# Designing a minibinder against SlyB

The target is the SlyB protein from Prevotellaceae, possibly just one domain of it.

Target sequence: MKRFLFIGMMVLLAACGSVQNSAKVNNLKEQQKVLDLTSKLNKLQLDYEKAKADYNDASEKAASVNAEANTVTTDFNTSDATSTVKDAKDTIEKLKAAKDANKKLAKTQKKLSKMEKKIAKLQSRIDEMNKKIQFVEQ

Starting binder: SLKKDIKKLKKLYKKFEKLVKENPDDEKYEEKMKLFNEIAIIVPKIIRQIYDAGERNFYIFGKKLFQMFLNAKTFKEAALAAGVLVQLFSIL

The predicted pose of the binder on its target:
């Protein structure tokens, strides 16, 4: 949480007179690429937090409608056919709501899994580029 | 397959509901009973497939509705129960 914000980590170019101007310009271009990817990572992390909120909402909804579906299914009484048909239609709507909520929950879980992989890949790429910049300067 | 059996049930239900609505009381009793029995054969096949798919609430509720269908006192009541079964299984 508070340890995922490395936006302030900057590679400082050493003022060394032995380095060629073209090497200095190329290093600055690589630093710009890292800043651009870091900006993408920060946006993706913000989008991930929004997706987590969607997952939590879907989880709460699914828990509520699944509990209701279990209750109405268990308590359903077949003793009076005419009134039972009306109650059965109401029960069907609750089963549909539970099925839809479970489908949405699975969708949000899949989205989180995909975003986690994207974040890990982008972070690894940024770390690799930063090592190359530091190695060339030293 | 489950979808094939549900489609068959929908066709049987439509014939049954129409026959019952157009022929009250004892009119065309043997035709009504034939369709009643055909529905009584296909619904357990659907319920077993629902159980195998792990849809616990659909299984429990489907069994209760099928019991209502079998225990119906009139063909009108049986048609109402069959309609609810069709509605339930159409969600799947």
């Amino acid at each position: 949480m508070k340890r995922f914000l490395f936006i302030g980590m900057m590679v400082l170019l050493a003022a060394c007179g032995s380095v060629q101007n073209s090497a200095k310009v190329n290093n600055l271009k690589e630093q710009q690429k890292v800043l651009d990817l870091t900006s993408k990572l920060n946006k993706l992390q913000l989008d991930y937090e929004k997706a987590k909120a969607d997952y939590n909402d879907a989880s709460e909804k699914a828990a509520s409608v699944n509990a209701e579906a279990n209750t109405v299914t268990t308590d359903f009484n077949t003793s009076d056919a005419t009134s039972t048909v009306k109650d059965a239609k109401d029960t069907i709507e609750k089963l549909k709501a539970a099925k839809d909520a479970n489908k949405k929950l699975a969708k949000t879980q899949k989205k989180l899994s995909k975003m986690e992989k994207k974040i890990a890949k982008l972070q690894s790429r940024i770390d690799e580029m930063n090592k190359k910049i530091q190695f060339v300067e030293q | 397959s489950l979808k094939k059996d549900i489609k068959k049930l929908k066709k049987l239900y439509k014939k049954f509901e129409k026959l019952v609505k157009e022929n009250p009381d004892d009119e065309k009793y043997e035709e009504k009973m034939k369709l009643f029995n055909e529905i009584a054969i296909i619904v357990p096949k659907i319920i077993r497939q629902i159980y195998d798919a792990g849809e616990r609430n659909f299984y429990i509720f489907g069994k209760k509705l099928f019991q209502m269908f079998l225990n119906a006192k009139t063909f009108k009541e049986a048609a109402l129960a069959a309609g609810v079964l069709v509605q339930l299984f159409s969600i799947l």

All structures and effects described here were computed, with designs judged at their predicted interfaces, and none was measured.

## The binder's third and fourth helices

The first round put leucine in place of Val84 in the binder's fourth helix, a mutation predicted to boost binding. Valine had rested against the target's Val85 and Ala88. Leucine kept Ala88 and traded Val85 for Lys89, so its extra reach probably helped, perhaps by meeting the greasy stem of that lysine. This design became the baseline, the one to beat.

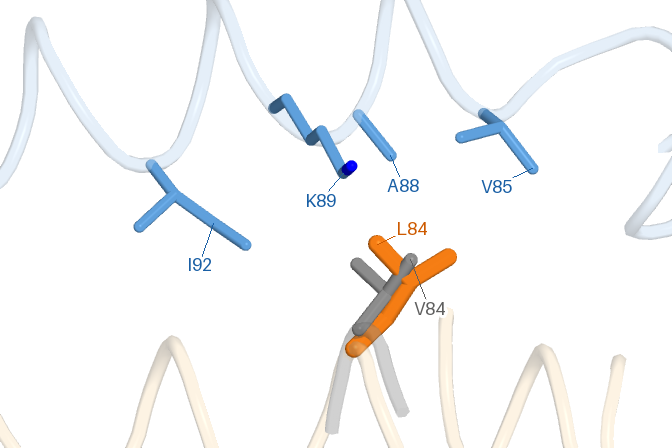
Leucine in place of Val84 near target Val85, Ala88, Lys89 and Ile92, with the old side chain gray, the new one orange and target residues blue. Dashes in these pictures mark polar contacts in a single prediction; the text goes by what most predictions agree on, which may be fewer bonds.

Phenylalanine in place of Met68, in the third helix, left predicted binding about the same. Methionine had touched the target's Phe76, Thr78 and Ala81, while the ring gave up Phe76 for Thr84 and Val85. The exchange was apparently even, and the baseline stood.

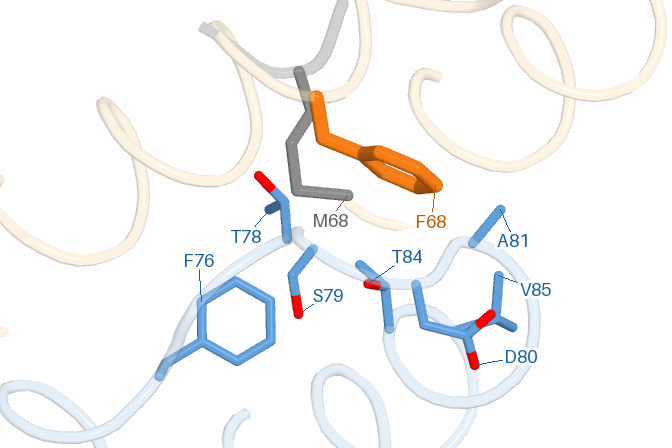
Phenylalanine in place of Met68, near target Phe76, Thr78, Ala81, Thr84 and Val85.

Threonine in place of Leu80 also made little predicted difference and was not kept. Leucine had leaned on the target's Thr82, whereas threonine only grazed Val85, suggesting that this fourth-helix position contributed little.

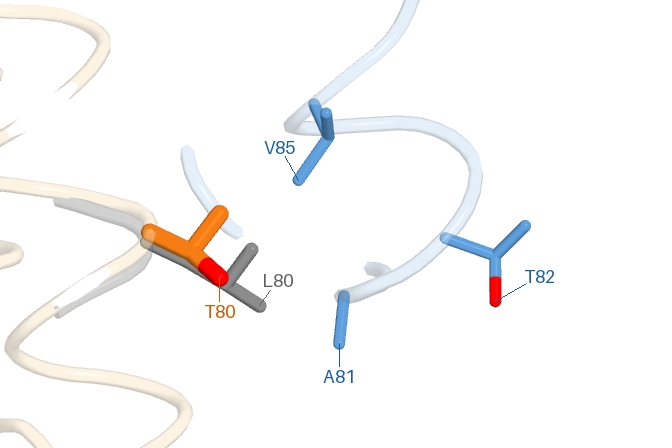
Threonine in place of Leu80, near target Ala81, Thr82 and Val85.

## The target's loop and Lys99

The next round placed lysine at the binder's Glu55, glutamate at Lys64, tyrosine at Glu77 and valine at Leu80. Together they were predicted to diminish binding sharply, and were dropped. Glu55's salt bridge to the target's Lys99 vanished, as did Lys64's hydrogen bonds to the target backbone at Thr73, Thr74 and Phe76. Glutamate cannot donate such bonds, a plausible cause, though no mutation was isolated. Tyr77 and Val80 found the target's Ala81 and Val85, respectively, without making up the loss.

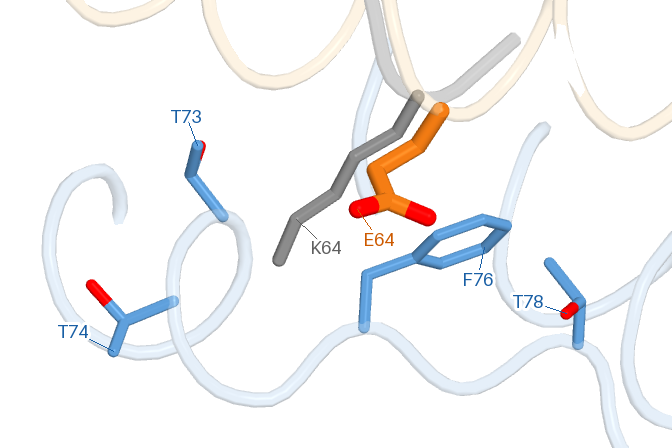
Glutamate in place of Lys64, near target Thr73, Thr74, Phe76 and Thr78.

Arginine in place of both Glu55 and Lys64, glutamine in place of Phe61 and lysine in place of Leu92 were predicted to diminish binding severely. The variant had no reliable docking position and was discarded. Phe61 had nestled among the target's Phe76, Ala88, Thr91, Ile92 and Leu95, a largely hydrophobic patch where polar glutamine would probably sit poorly. New positive charges near the target's Lys99 may also have hurt.

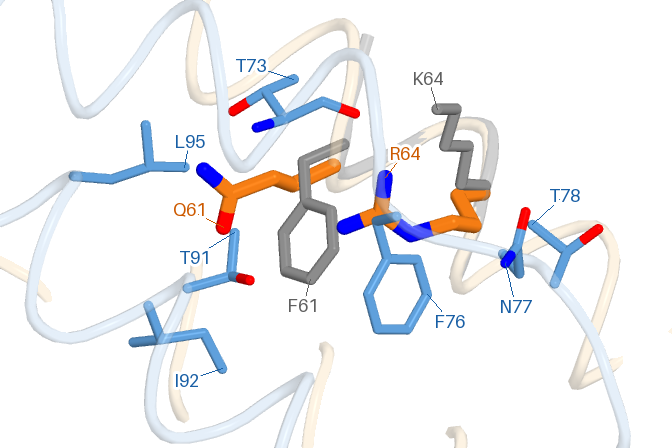
Glutamine in place of Phe61 and arginine in place of Lys64, laid onto the earlier design's pose near target Thr73, Phe76, Thr78, Ile92 and Leu95.

## Around the target's Leu95

With leucine in place of Phe61, predicted binding hardly moved. The smaller side chain lost the target's Ala88 but still reached Phe76, Thr91, Ile92 and Leu95, so the patch seemed not to require an aromatic ring. The baseline stayed.

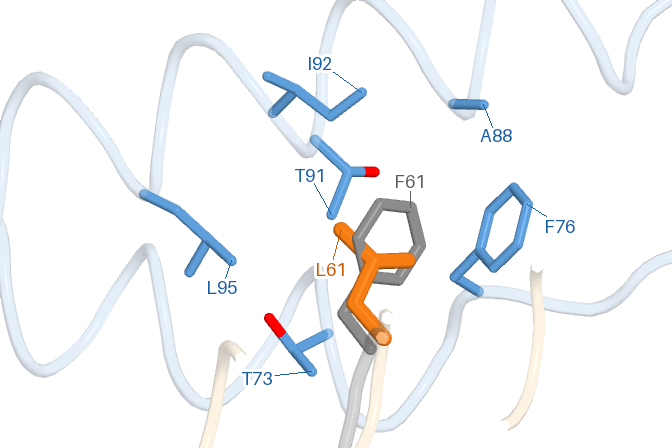
Leucine in place of Phe61, near target Phe76, Ala88, Thr91, Ile92 and Leu95.

Another round put lysine in place of Asn57, methionine in place of both Leu80 and Gln87, and threonine in place of Ile91. The set was predicted to diminish binding and was not adopted. Asn57 had hydrogen-bonded to the target's Asn70, whereas the longer lysine bonded to Asn66 and left Thr73. The binder's new Thr91 lost the target's Ile92, and Lys64 lost its backbone bond to Phe76. These losses may have outweighed the methionines' contacts with the target's Val85, Lys89 and Ile92.

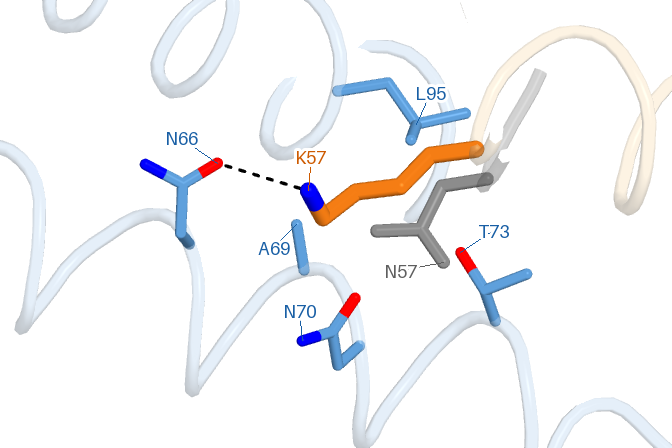
Lysine in place of Asn57, near target Asn66, Ala69, Asn70, Thr73 and Leu95.

## The second helix and the interface rim

Valine in place of Ile50 had essentially no predicted effect and was left behind. Neither side chain at this second-helix position made lasting contact with the target.

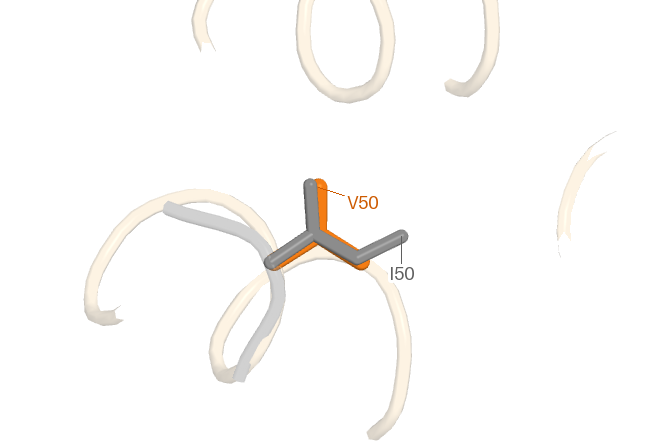
Valine in place of Ile50, with no target residue close enough to draw.

Lysine in place of both Met33 and Tyr51, with glutamate in place of both Leu80 and Gln87, left predicted binding level with the baseline, which remained. Positions 33 and 51 stayed clear of the target, and Glu80 merely brushed its Val85. Glu87 turned a glancing contact with the target's Lys89 into a salt bridge, without net benefit.

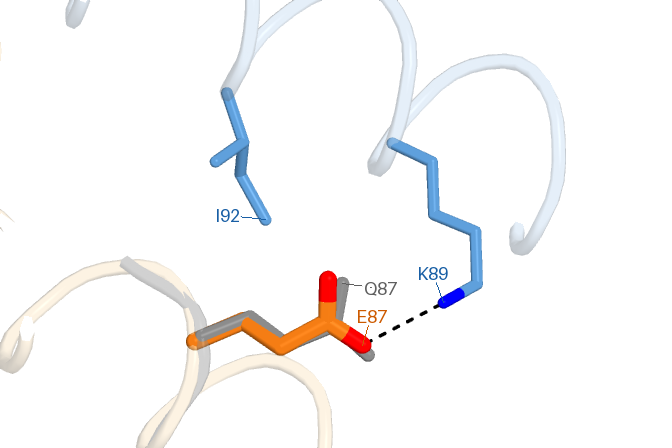
Glutamate in place of Gln87, near target Lys89 and Ile92.

Glutamate in place of Gln87 returned alongside lysine in place of Arg48, glutamate in place of Asp52 and histidine in place of Gln67. Predicted binding was again about unchanged, and nothing was kept. Positions 48 and 52 remained off the interface, and His67 just skimmed the target's Thr78. The bridge to Lys89 formed again, but exposed charge pairs often gain little because water already satisfies both partners.

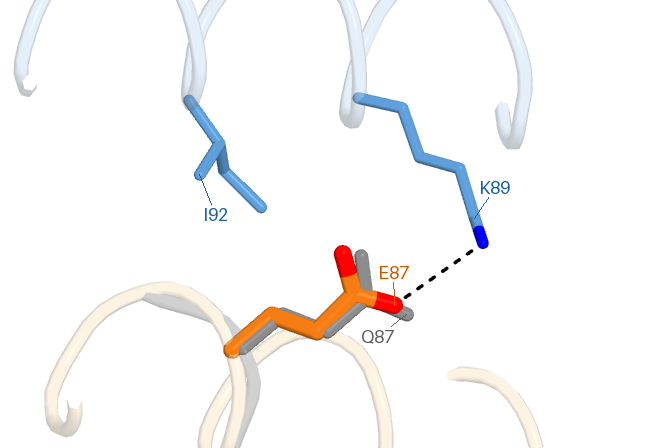
Glutamate in place of Gln87, beside target Lys89 and Ile92.

## The hydrophobic face of the third helix

The following round combined asparagine in place of Tyr29, leucine in place of Phe61, phenylalanine in place of Met68 and arginine in place of Ala81. It was predicted to boost binding and became the new baseline. Leu61 covered phenylalanine's old patch except for the target's Ala88. Phe68 exchanged the target's Phe76 for Thr84 and Val85, and the binder's Leu80 and Leu84 also met Val85.

Asn29 made no lasting target contact, and Arg81, like alanine before it, only grazed the target's Ala81. Since Leu61 and Phe68 had each been neutral alone, the contacts do not reveal which mutations earned the gain.

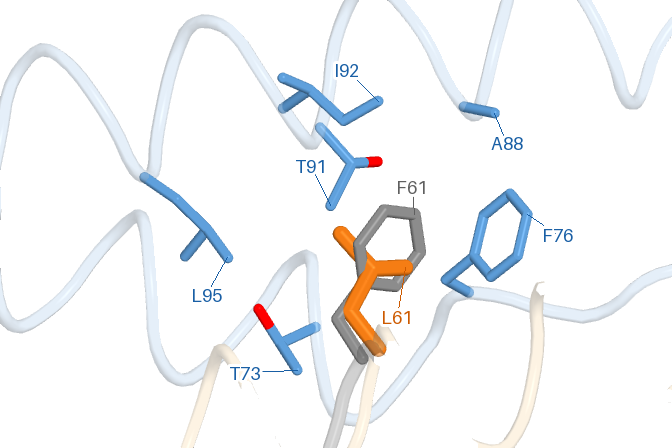
Leucine in place of Phe61, among target Thr73, Phe76, Ala88, Thr91, Ile92 and Leu95.

Glutamine in place of Leu65 was predicted to diminish binding, so leucine stayed. Both touched the target's Phe76, but with glutamine present, the binder's Leu61 lost the target's Ile92. A polar amide probably made a poor neighbour in this hydrophobic cluster.

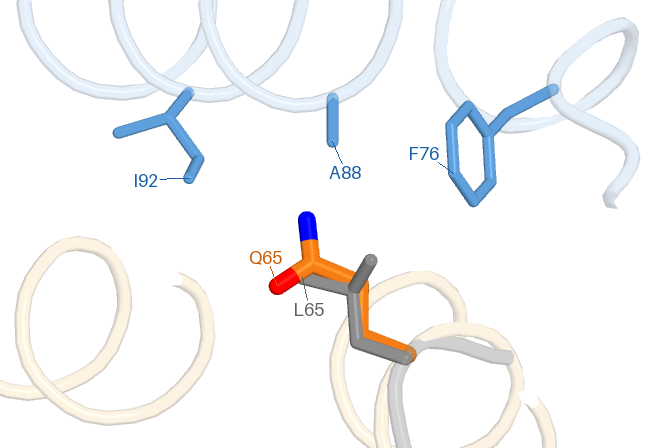
Glutamine in place of Leu65, near target Phe76, Ala88 and Ile92.

Predicted binding held steady with tryptophan in place of Phe68. The larger ring retained the target's Thr78, Thr84 and Val85 but lost Ala81. Extra bulk seemed to buy nothing, and phenylalanine remained.

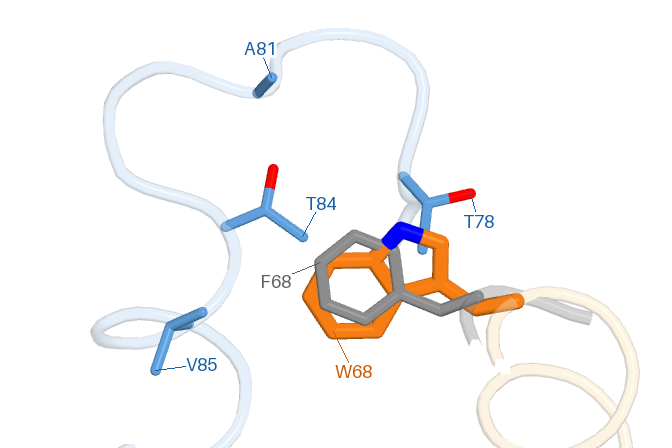
Tryptophan in place of Phe68, near target Thr78, Ala81, Thr84 and Val85.

## The binder's loop and helical contacts

Glutamine in place of Glu55, a loop residue, produced no clear change in predicted binding. The salt bridge to the target's Lys99 disappeared, which suggested it was dispensable. The baseline kept its glutamate.

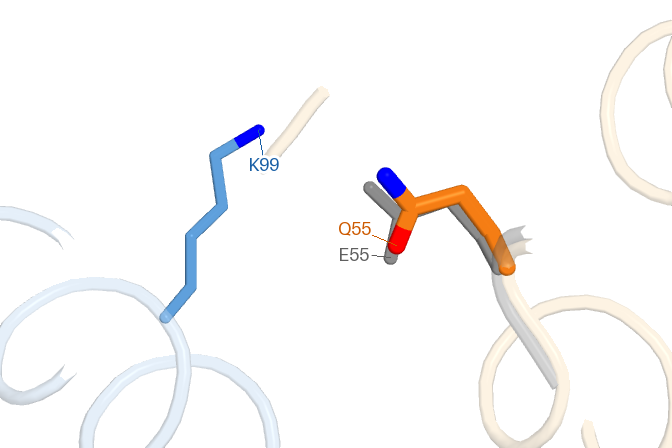
Glutamine in place of Glu55, near target Lys99.

Tyrosine in place of Asn29, phenylalanine in place of Leu61, methionine in place of Phe68 and valine in place of Leu84 restored those starting residues. This was predicted to diminish binding and was set aside. Phe61 regained the target's Ala88, but Val84 lost Ala88 and Lys89, and Met68 gave up the target's Ala81, Thr84 and Val85 for Phe76. Thinner coverage there may explain the drop. Arg81 was still present, so it apparently could not sustain the gains alone.

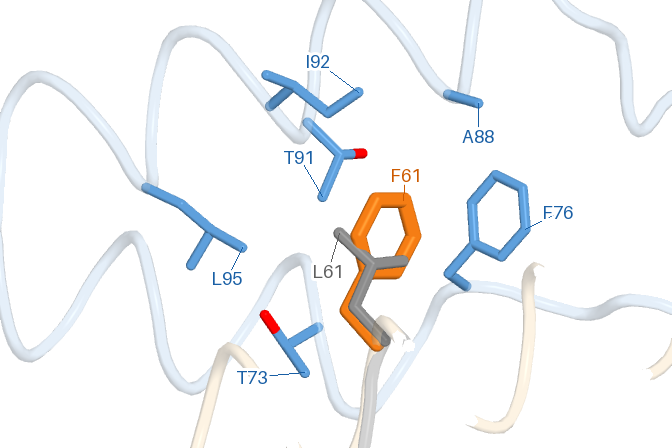
Phenylalanine in place of Leu61, near target Phe76, Ala88, Thr91, Ile92 and Leu95.

Aspartate in place of Glu55, arginine in place of Leu61 and phenylalanine in place of both Leu88 and Leu92 were predicted to diminish binding drastically. No dependable complex emerged, and the baseline stood. Arginine would bring a charge into the hydrophobic patch Leu61 had filled, while a ring at 88 might crowd the target's Ile92. Neither explanation was tested separately.

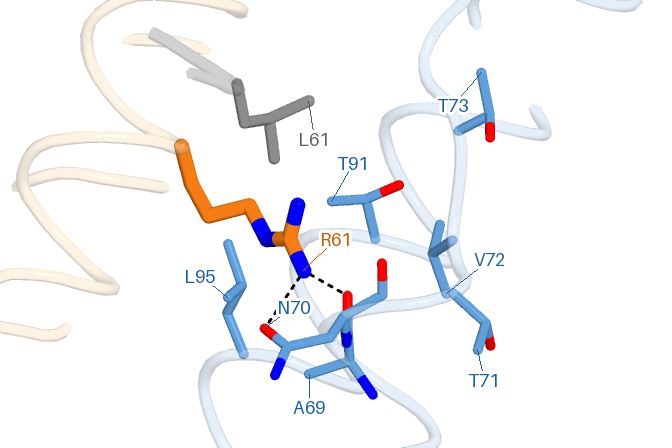
Arginine in place of Leu61, near target Ala69, Asn70, Thr73, Thr91 and Leu95.

Leucine in place of Ile60 left predicted binding much as it was and was not carried forward. Both similarly sized side chains lay against the target's Thr73.

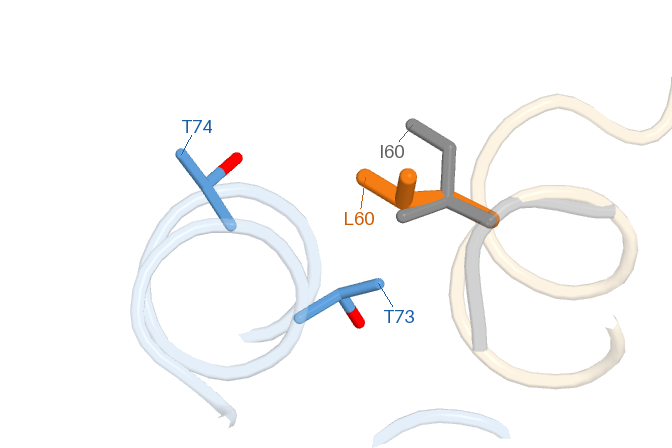
Leucine in place of Ile60, near target Thr73 and Thr74.

## The whole interface

The best design carried Asn29, Leu61, Phe68, Arg81 and Leu84. It had a confidently modelled interface and was predicted to bind far better than the starting binder.

Final sequence: SLKKDIKKLKKLYKKFEKLVKENPDDEKNEEKMKLFNEIAIIVPKIIRQIYDAGERNFYILGKKLFQFFLNAKTFKEAALRAGLLVQLFSIL

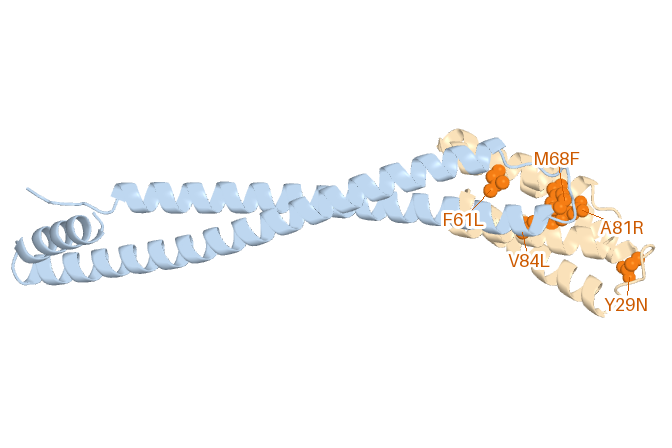
The final complex, with the target pale blue, the binder pale orange and side chains that differ from the start as orange spheres.

The predictions favor a hydrophobic binder face against the target's Phe76 and its helix from Thr84 to Leu95. That means leucine over valine at binder position 84, leucine at 65, and leucine or phenylalanine at 61. Position 68 accepted methionine or an aromatic ring, with phenylalanine in the best combination. The binder's Phe58, Leu88 and Ile91 extended this face toward the target's Lys99.

Among polar contacts, the predictions favor keeping the binder's Lys64 for the target backbone and Asn57 for the target's Asn70, although both were changed only in groups. Salt bridges from binder positions 55 and 87 appeared optional, and position 80 was forgiving. The main thing to avoid is a polar or charged side chain at binder position 61 or 65, since every variant with one was predicted to bind more weakly.